Side-chain replacements in a nanobody against the tazA carrier domain

A leucine near the start of a helix stood out among the acidic side chains of this binding site. It belonged to the target, the carrier domain of the non-reducing polyketide synthase tazA from Aspergillus terreus. All structures and binding effects described here were computed, and none was measured.

Target sequence: SKVPGIVVEVLAELSGVEPDAIKMSTKLADIGIDSLVGMEMVHDLESKCECSLDMDEMAEVVTVNDVVQCVHKTL

Starting nanobody sequence: QLQLVESGGGLVQAGGSMRLSCAASRNVIDYYMGWHRQAPGKQRELVAQIDDDGALYADSVKGRFTISRDNTKNTVYLQMNSLKVEDTAVYYCAARRYGEREWYWGQGTQVTVSS

Co-folded model of the target and the binder:
Amino acid sequence: SKVPGIVVEVLAELSGVEPDAIKMSTKLADIGIDSLVGMEMVHDLESKCECSLDMDEMAEVVTVNDVVQCVHKTL
Amino acid sequence: QLQLVESGGGLVQAGGSMRLSCAASRNVIDYYMGWHRQAPGKQRELVAQIDDDGALYADSVKGRFTISRDNTKNTVYLQMNSLKVEDTAVYYCAARRYGEREWYWGQGTQVTVSS
């Protein structure tokens, strides 16, 4: 699956953190992804994955893996 | 384009306080602004970030550090209290315009906490 790589790429761009520092267990808050940055994340993921993410599910994500799972559900 | 200049770093004893400033070369009202730090041999890590949604802090600094900004002076501050030896690092001011992907970084200011 290409989804984990795409999520890490988007998060690195938005956070200014190196991709190597972003693991599936990384918490979004630890790399600066708050609600406002999270909206940018959703926009980028929808564009890159050509999907429509469920905002109620996205409001509950904590880790990078949670984001990956939300994207997988739409594919 | 956007230049960021940090000041206020130096040597301080553990338990002490220090205030860092980051002056931006232009208006930064629509930027995410923050502080990152890098200790020798470690990856650069987020310390604090401020935007329209509020402030966000790394767990290791919560309750000790406070980020603030003064948009009329195009300046972001980091108030560091109860400093620990583990806080020793080069501190970088960082910014990204809302909706864009380019990051701007200062040159860094050294903070050294001695015991």
């Amino acid at each position: 699956s290409k989804v984990p790589g795409i999520v890490v790429e988007v998060l690195a761009e938005l956070s200014g953190v190196e991709p190597d520092a972003i693991k599936m267990s990384t918490k979004l808050a630890d790399i600066g992804i708050d609600s406002l940055v999270g909206m940018e994340m959703v926009h980028d993921l929808e564009s890159k994955c050509e999907c429509s993410l469920d905002m109620d599910e996205m409001a509950e994500v904590v880790t990078v893996n949670d984001v990956v799972q939300c994207v997988h559900k739409t594919l | 384009q956007l230049q960021l200049v940090e000041s206020g770093g130096g040597l301080v004893q553990a338990g002490g306080s220090m205030r860092l400033s980051c002056a931006a070369s232009r208006n930064v009202i629509d930027y995410y602004m923050g502080w990152h730090r890098q200790a020798p041999g470690k990856q650069r890590e987020l310390v604090a970030q401020i935007d329209d949604d509020g402030a966000l802090y790394a767990d290791s600094v919560k309750g000790r550090f406070t980020i603030s900004r003064d948009n009329t002076k195009n300046t972001v501050y980091l108030q560091m209290n109860s400093l620990k030896v583990e806080d020793t690092a080069v501190y970088y001011c960082a910014a990204r315009r809302y909706g864009e992907r380019e990051w701007y970084w200062g040159q860094g200011t050294q903070v050294t906490v001695s015991s």

Numbering ran sequentially along each chain, without an antibody scheme. In the starting model, the binder's CDR3 loop lay against target residues Glu13 to Gly16 and reached Leu36, Glu40 and Asp44. CDR1 met the target's Leu36, Val37 and Glu40, while CDR2 faced the stretch from Ala29 to Leu36. Each design was made from, and compared with, the best so far, called the working design.

The first design changed binder arginine 96 to asparagine, which in the model left the nanobody far worse at binding. Arg96, in CDR3, had formed a salt bridge with the target's Glu40, rested against Leu14 and hydrogen-bonded to that leucine's backbone. The variant could not be placed reliably on the target, probably because a short, neutral amide could neither span these partners nor complement the acid.

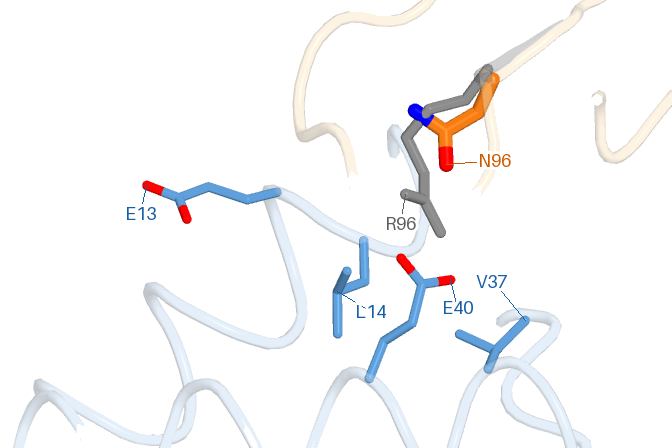
Arginine 96 (gray) to asparagine (orange), overlaid on the earlier pose, with target Leu14 and Glu40 in blue. Each close-up shows one of several predicted models, with close polar atoms joined by dashes; the discussion ignores those that don't recur across predictions.

Changing binder leucine 56 to histidine together with arginine 96 to tryptophan greatly weakened the predicted interface. Leu56, in CDR2, had lain against the target's Ala29, Gly32 and Asp34, so two separate patches were altered. No dependable complex emerged, and the loss could not be divided between the replacements.

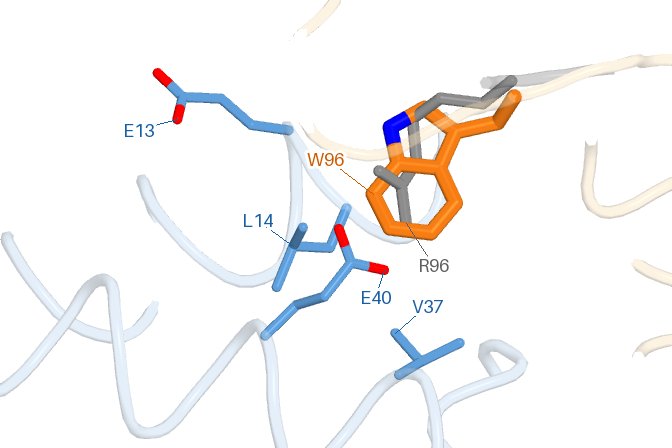
Arginine 96 to tryptophan, overlaid on the earlier pose near target Leu14 and Glu40.

The next design changed binder tyrosine 32 to phenylalanine and aspartate 52 to asparagine, and predicted binding improved. In CDR1, Phe32 still touched the target's Leu36, Val37 and Glu40 but lacked tyrosine's hydrogen bond to Glu40. In CDR2, Asp52 had only grazed target Leu36, and Asn52 made no consistent contact. The contacts did not explain the gain, although shedding a negative charge near an acidic target may have helped. Both replacements entered the working design.

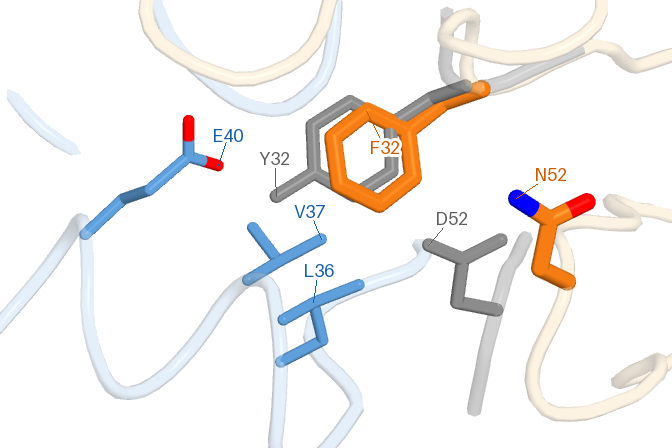
Tyrosine 32 to phenylalanine and aspartate 52 to asparagine, with target Leu36, Val37 and Glu40.

Changing binder leucine 56 to tyrosine appeared detrimental to modelled binding. Leucine had fitted against the target's Ala29 and Gly32, whereas tyrosine leaned on Asp34 and hydrogen-bonded to it. The new bond apparently did not repay the lost packing, and Leu56 stayed.

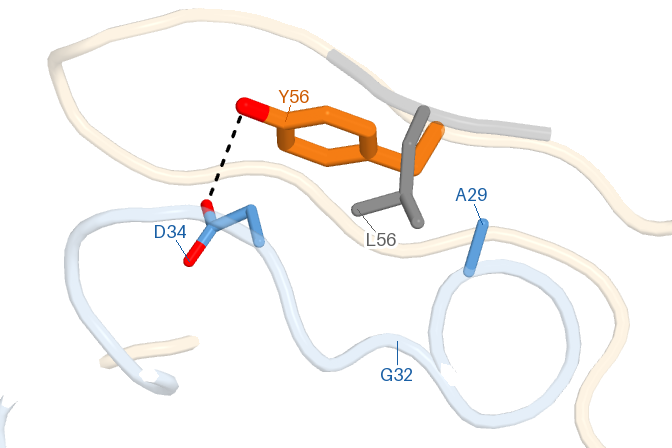
Leucine 56 to tyrosine, with target Ala29, Gly32 and Asp34.

Two CDR3 replacements, arginine 101 to isoleucine and tryptophan 103 to serine, left the nanobody much poorer at binding in the model. Arg101 had touched the target's Leu14 and formed salt bridges with Glu40 and Asp44. Trp103 had covered target Leu14, Ser15 and Gly16 and hydrogen-bonded to the backbone of Glu13. With both the charge and the large ring gone, no convincing bound arrangement was found.

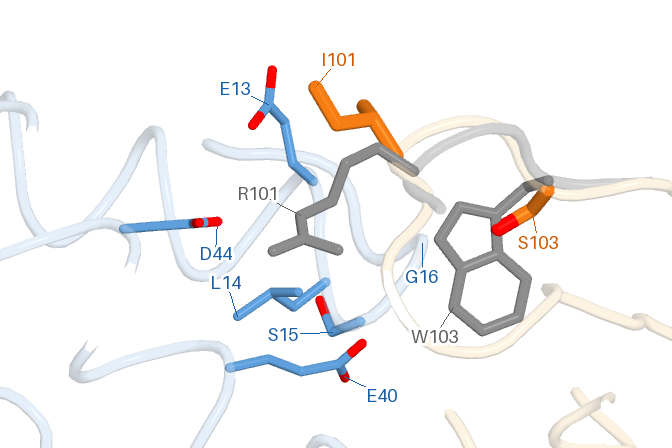
Arginine 101 to isoleucine and tryptophan 103 to serine, overlaid on the earlier pose near target Glu13 to Gly16, Glu40 and Asp44.

According to the model, changing binder arginine 101 to phenylalanine alone severely weakened the interface. The variant's position on the target became uncertain. A phenyl ring might still have covered target Leu14, but it offered no charge to Glu40 and Asp44, a likely cause of the loss.

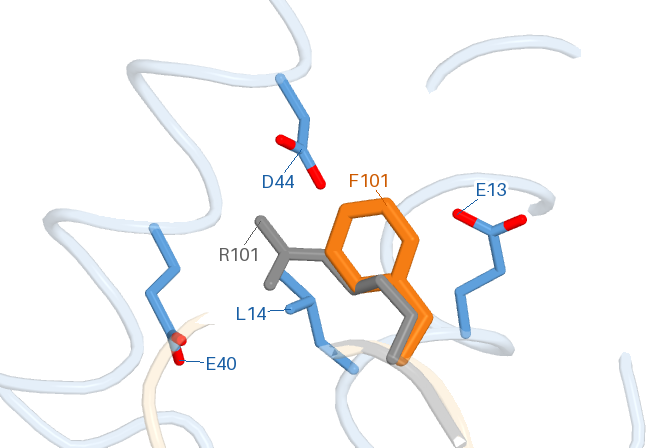
Arginine 101 to phenylalanine, overlaid on the earlier pose near target Leu14, Glu40 and Asp44.

Binder arginine 96 to tryptophan was then tried by itself, and predicted binding deteriorated sharply, with no reliable placement. Bulk seemed to be no substitute for the salt bridge to target Glu40. This replacement could thus have accounted for the earlier paired loss, leaving the effect of binder His56 unknown.

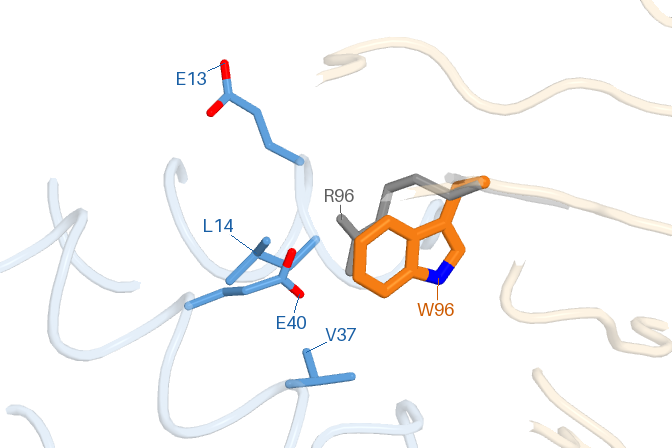
Arginine 96 to tryptophan, overlaid on the earlier pose near target Glu13, Leu14, Val37 and Glu40.

Changing binder glycine 99 to asparagine along with arginine 101 to tyrosine appeared highly detrimental to computed binding. The backbone of Gly99 had hydrogen-bonded to target Glu40, and adding a side chain may have strained that part of CDR3. The complex was too uncertain to show this, however, and losing the arginine's salt bridges could have been enough.

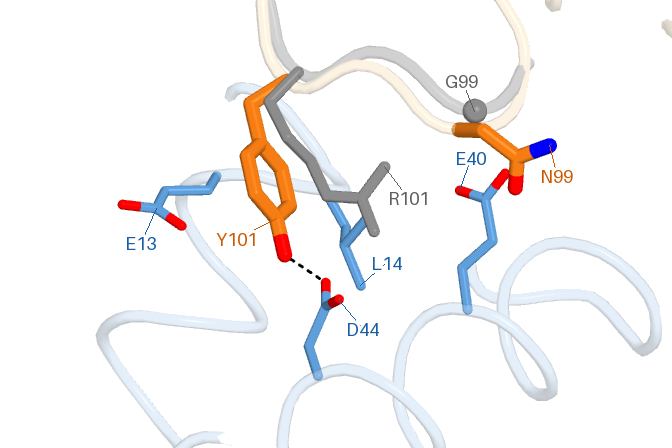
Glycine 99 to asparagine and arginine 101 to tyrosine, with target Leu14, Glu40 and Asp44.

In the model, changing aspartate 53 to isoleucine in CDR2 left the nanobody better at binding. Aspartate had scarcely reached the target's Leu36, whereas isoleucine packed against it. Pairing two hydrophobic side chains, while removing an acid from the neighborhood of target Asp34, plausibly explained the gain. Elsewhere, binder Leu56 traded target Ala29 for Asp34, binder Arg101 gained contact with Glu13, and binder Tyr98 lost contact with Glu40. Ile53 joined the working design.

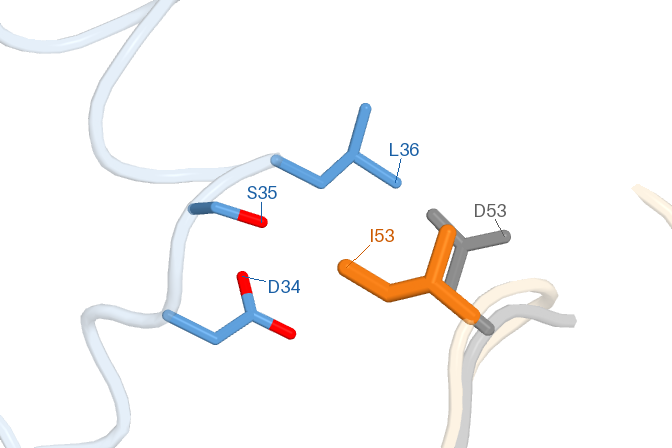
Aspartate 53 to isoleucine, with target Asp34, Ser35 and Leu36.

Changing binder tryptophan 103 to asparagine greatly weakened the modelled interface, and no trustworthy complex remained. Asparagine could in principle donate a hydrogen bond, as the indole had to the backbone of target Glu13, but it was probably too small to cover Leu14 through Gly16.

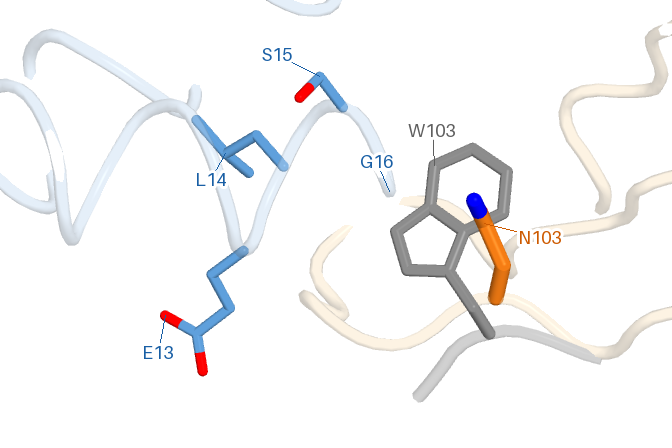
Tryptophan 103 to asparagine, overlaid on the earlier pose near target Glu13 to Gly16.

Another design changed binder tryptophan 103 to threonine, and predicted binding fell far below that of the working design. The nanobody again lacked a well-defined position. Threonine's methyl group and hydroxyl apparently could not stand in for a broad, flat ring lying where the target's helix turned into a loop.

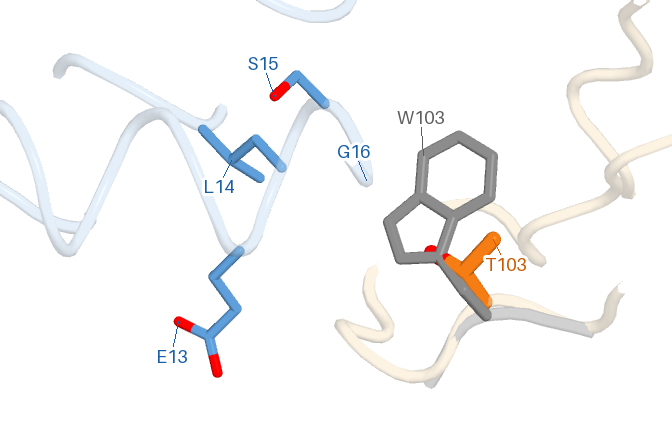
Tryptophan 103 to threonine, overlaid on the earlier pose near target Glu13 to Gly16.

Changing binder arginine 101 to serine appeared very damaging to predicted binding. Serine only brushed the target's Glu13, giving up the packing on Leu14 and the salt bridges to Glu40 and Asp44. A new contact between binder Asp51 and target Leu36 did not compensate.

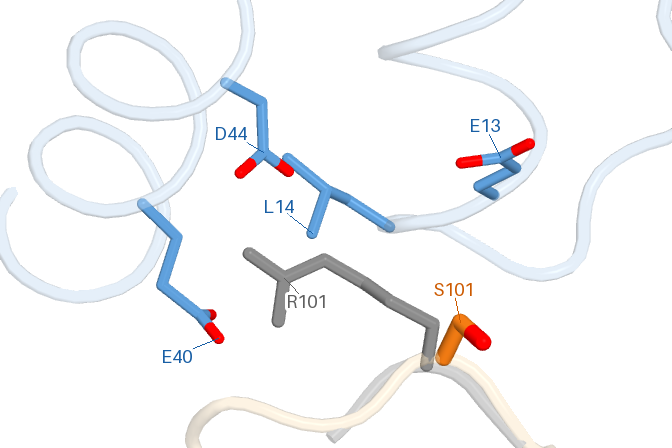
Arginine 101 to serine, with target Glu13, Leu14, Glu40 and Asp44.

Changing binder arginine 101 to glutamate and tryptophan 103 to histidine left the nanobody far worse at binding in the model, with no credible bound position. Glutamate would be expected to repel the target's Glu40 and Asp44, and histidine offered a smaller ring than tryptophan. Either could have contributed.

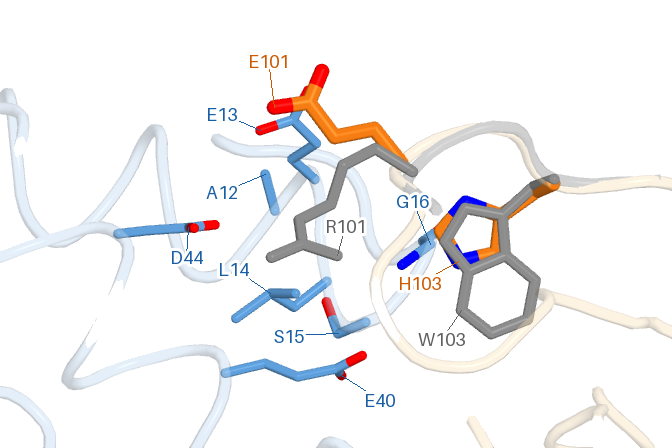
Arginine 101 to glutamate and tryptophan 103 to histidine, overlaid on the earlier pose near target Ala12 to Gly16, Glu40 and Asp44.

The model indicated that changing binder arginine 101 to methionine weakened the interface severely. Methionine preserved the packing against the target's Glu13 and Leu14 and lost only the salt bridges to Glu40 and Asp44. This separated the two roles of the arginine, suggesting that its charged tip was needed even when its hydrocarbon stem was well imitated.

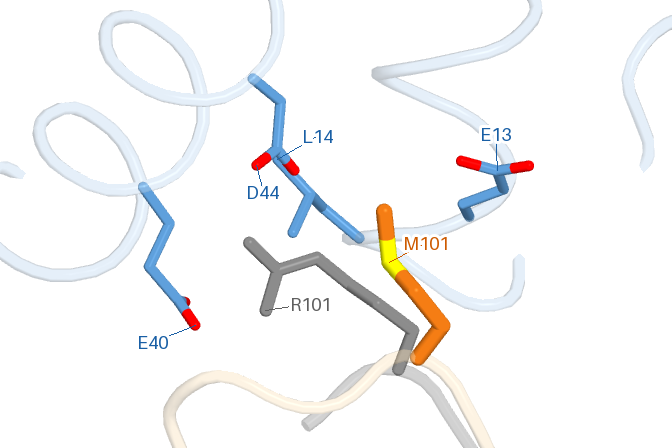
Arginine 101 to methionine, with target Glu13, Leu14, Glu40 and Asp44.

Binder arginine 96 to histidine was combined with tryptophan 103 to asparagine, and predicted binding deteriorated greatly. The original residues had held the target backbone at Leu14 and Glu13, and the variant could not be positioned with confidence. Since Asn103 alone had caused a large loss, little could be learned about His96.

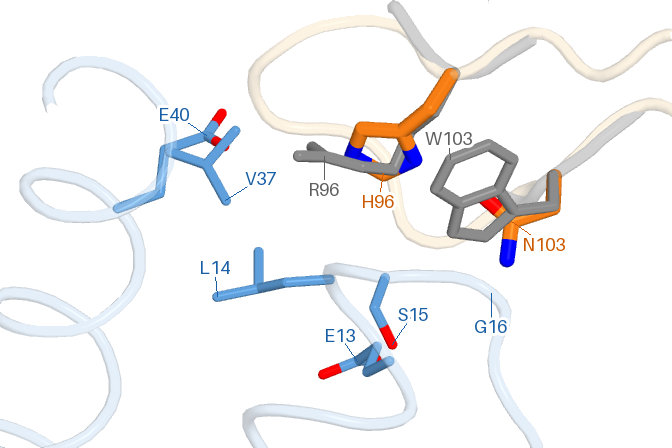
Arginine 96 to histidine and tryptophan 103 to asparagine, overlaid on the earlier pose near target Glu13 to Gly16 and Glu40.

Changing binder isoleucine 53 to histidine and tyrosine 98 to leucine appeared detrimental to computed binding. Both original residues had pressed against the target's Leu36. His53 hardly reached it, Leu98 in CDR3 met target Glu40 instead, and binder Leu56 lost contact with Asp34. Uncovering the target leucine was a plausible cause, though neither replacement was tested alone.

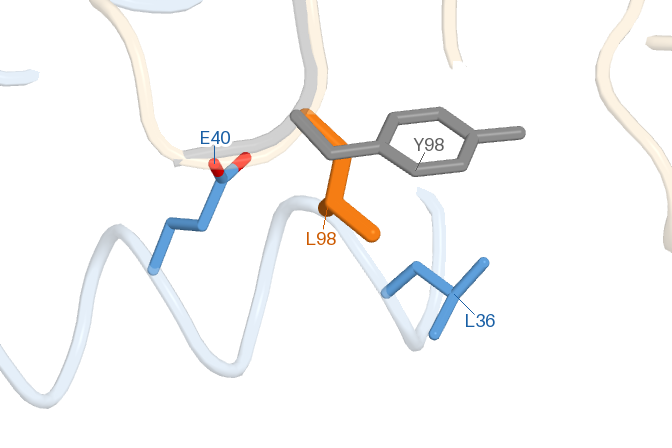
Tyrosine 98 to leucine, with target Leu36 and Glu40.

Changing binder phenylalanine 32 to tyrosine, the starting residue, left the nanobody better at binding in the model. The ring kept its contacts with the target's Leu36, Val37 and Glu40, and the hydrogen bond to Glu40 returned. Binder Gln43 also gained a hydrogen bond to target Asp20, and binder Asp51 met Leu36. The result suggested that Asn52 had supplied the earlier paired gain, although position 53 had changed in between. Tyr32 was carried forward.

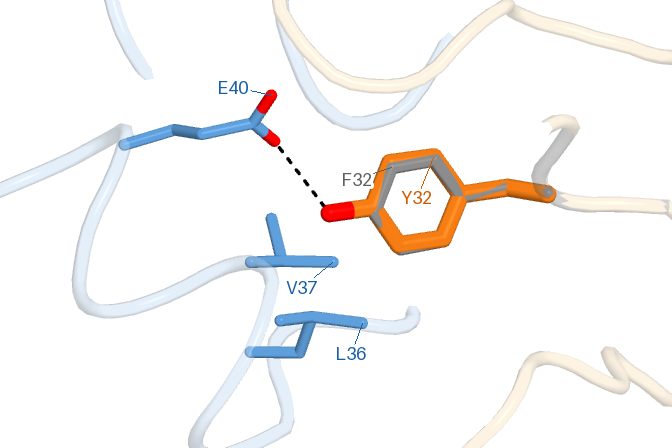
Phenylalanine 32 to tyrosine, with target Leu36, Val37 and Glu40.

Changing binder tyrosine 32 to arginine together with arginine 101 to serine greatly weakened the predicted interface. Arg32 touched the target's Val37 but not Leu36 or Glu40, and it hydrogen-bonded to the backbone of Leu14 while binder Arg96 lost its own bond there. Ser101 merely grazed target Glu13. An arginine in CDR1 thus did not make up for the one removed from CDR3.

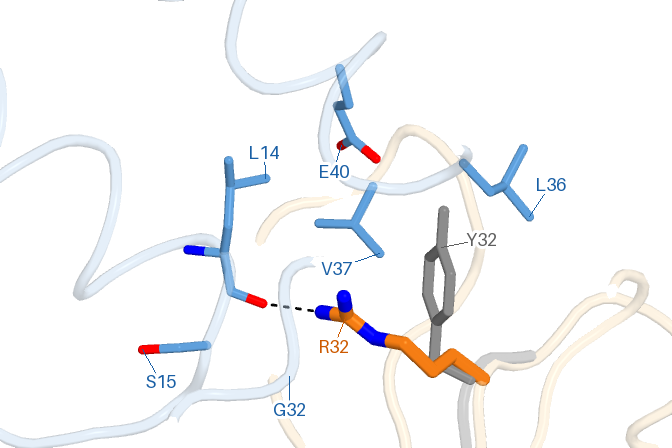
Tyrosine 32 to arginine, with target Leu14, Leu36, Val37 and Glu40.

The best design overall was the one that restored Tyr32. It differed from the start by aspartate 52 to asparagine and aspartate 53 to isoleucine, and it was predicted to bind far better, through a confidently modelled interface.

Final nanobody sequence: QLQLVESGGGLVQAGGSMRLSCAASRNVIDYYMGWHRQAPGKQRELVAQIDNIGALYADSVKGRFTISRDNTKNTVYLQMNSLKVEDTAVYYCAARRYGEREWYWGQGTQVTVSS

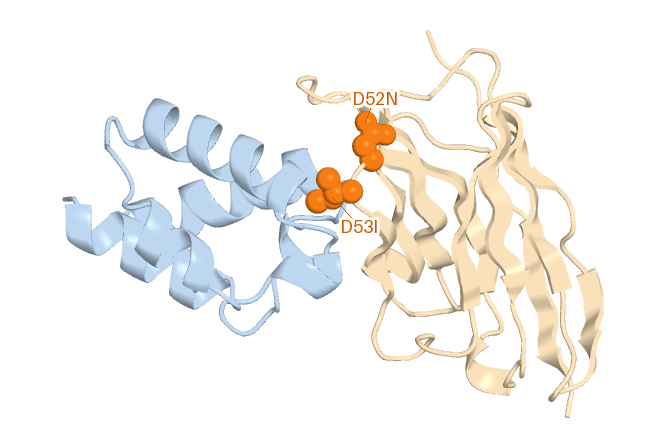
The final complex, with the target pale blue, the binder pale orange, and binder Asn52 and Ile53 as orange spheres.

The predictions favored a binder that met this target's acids with positive charge and covered its leucines. In CDR3, that meant arginine at 96 and 101, reaching target Glu40 and, from 101, Asp44, along with tryptophan at 103 lying across target Leu14 to Gly16. Around target Leu36, they favored a hydrophobic isoleucine at binder position 53 and tyrosine at 32, whose hydroxyl could also engage Glu40. Leucine was preferred to tyrosine at binder position 56, while support for Asn52, Tyr98 and Gly99 was less direct because they were changed only in pairs. The choices to avoid, in these predictions, were uncharged residues at binder positions 96 and 101, small polar residues at 103, and aspartate at 53 and probably also at 52.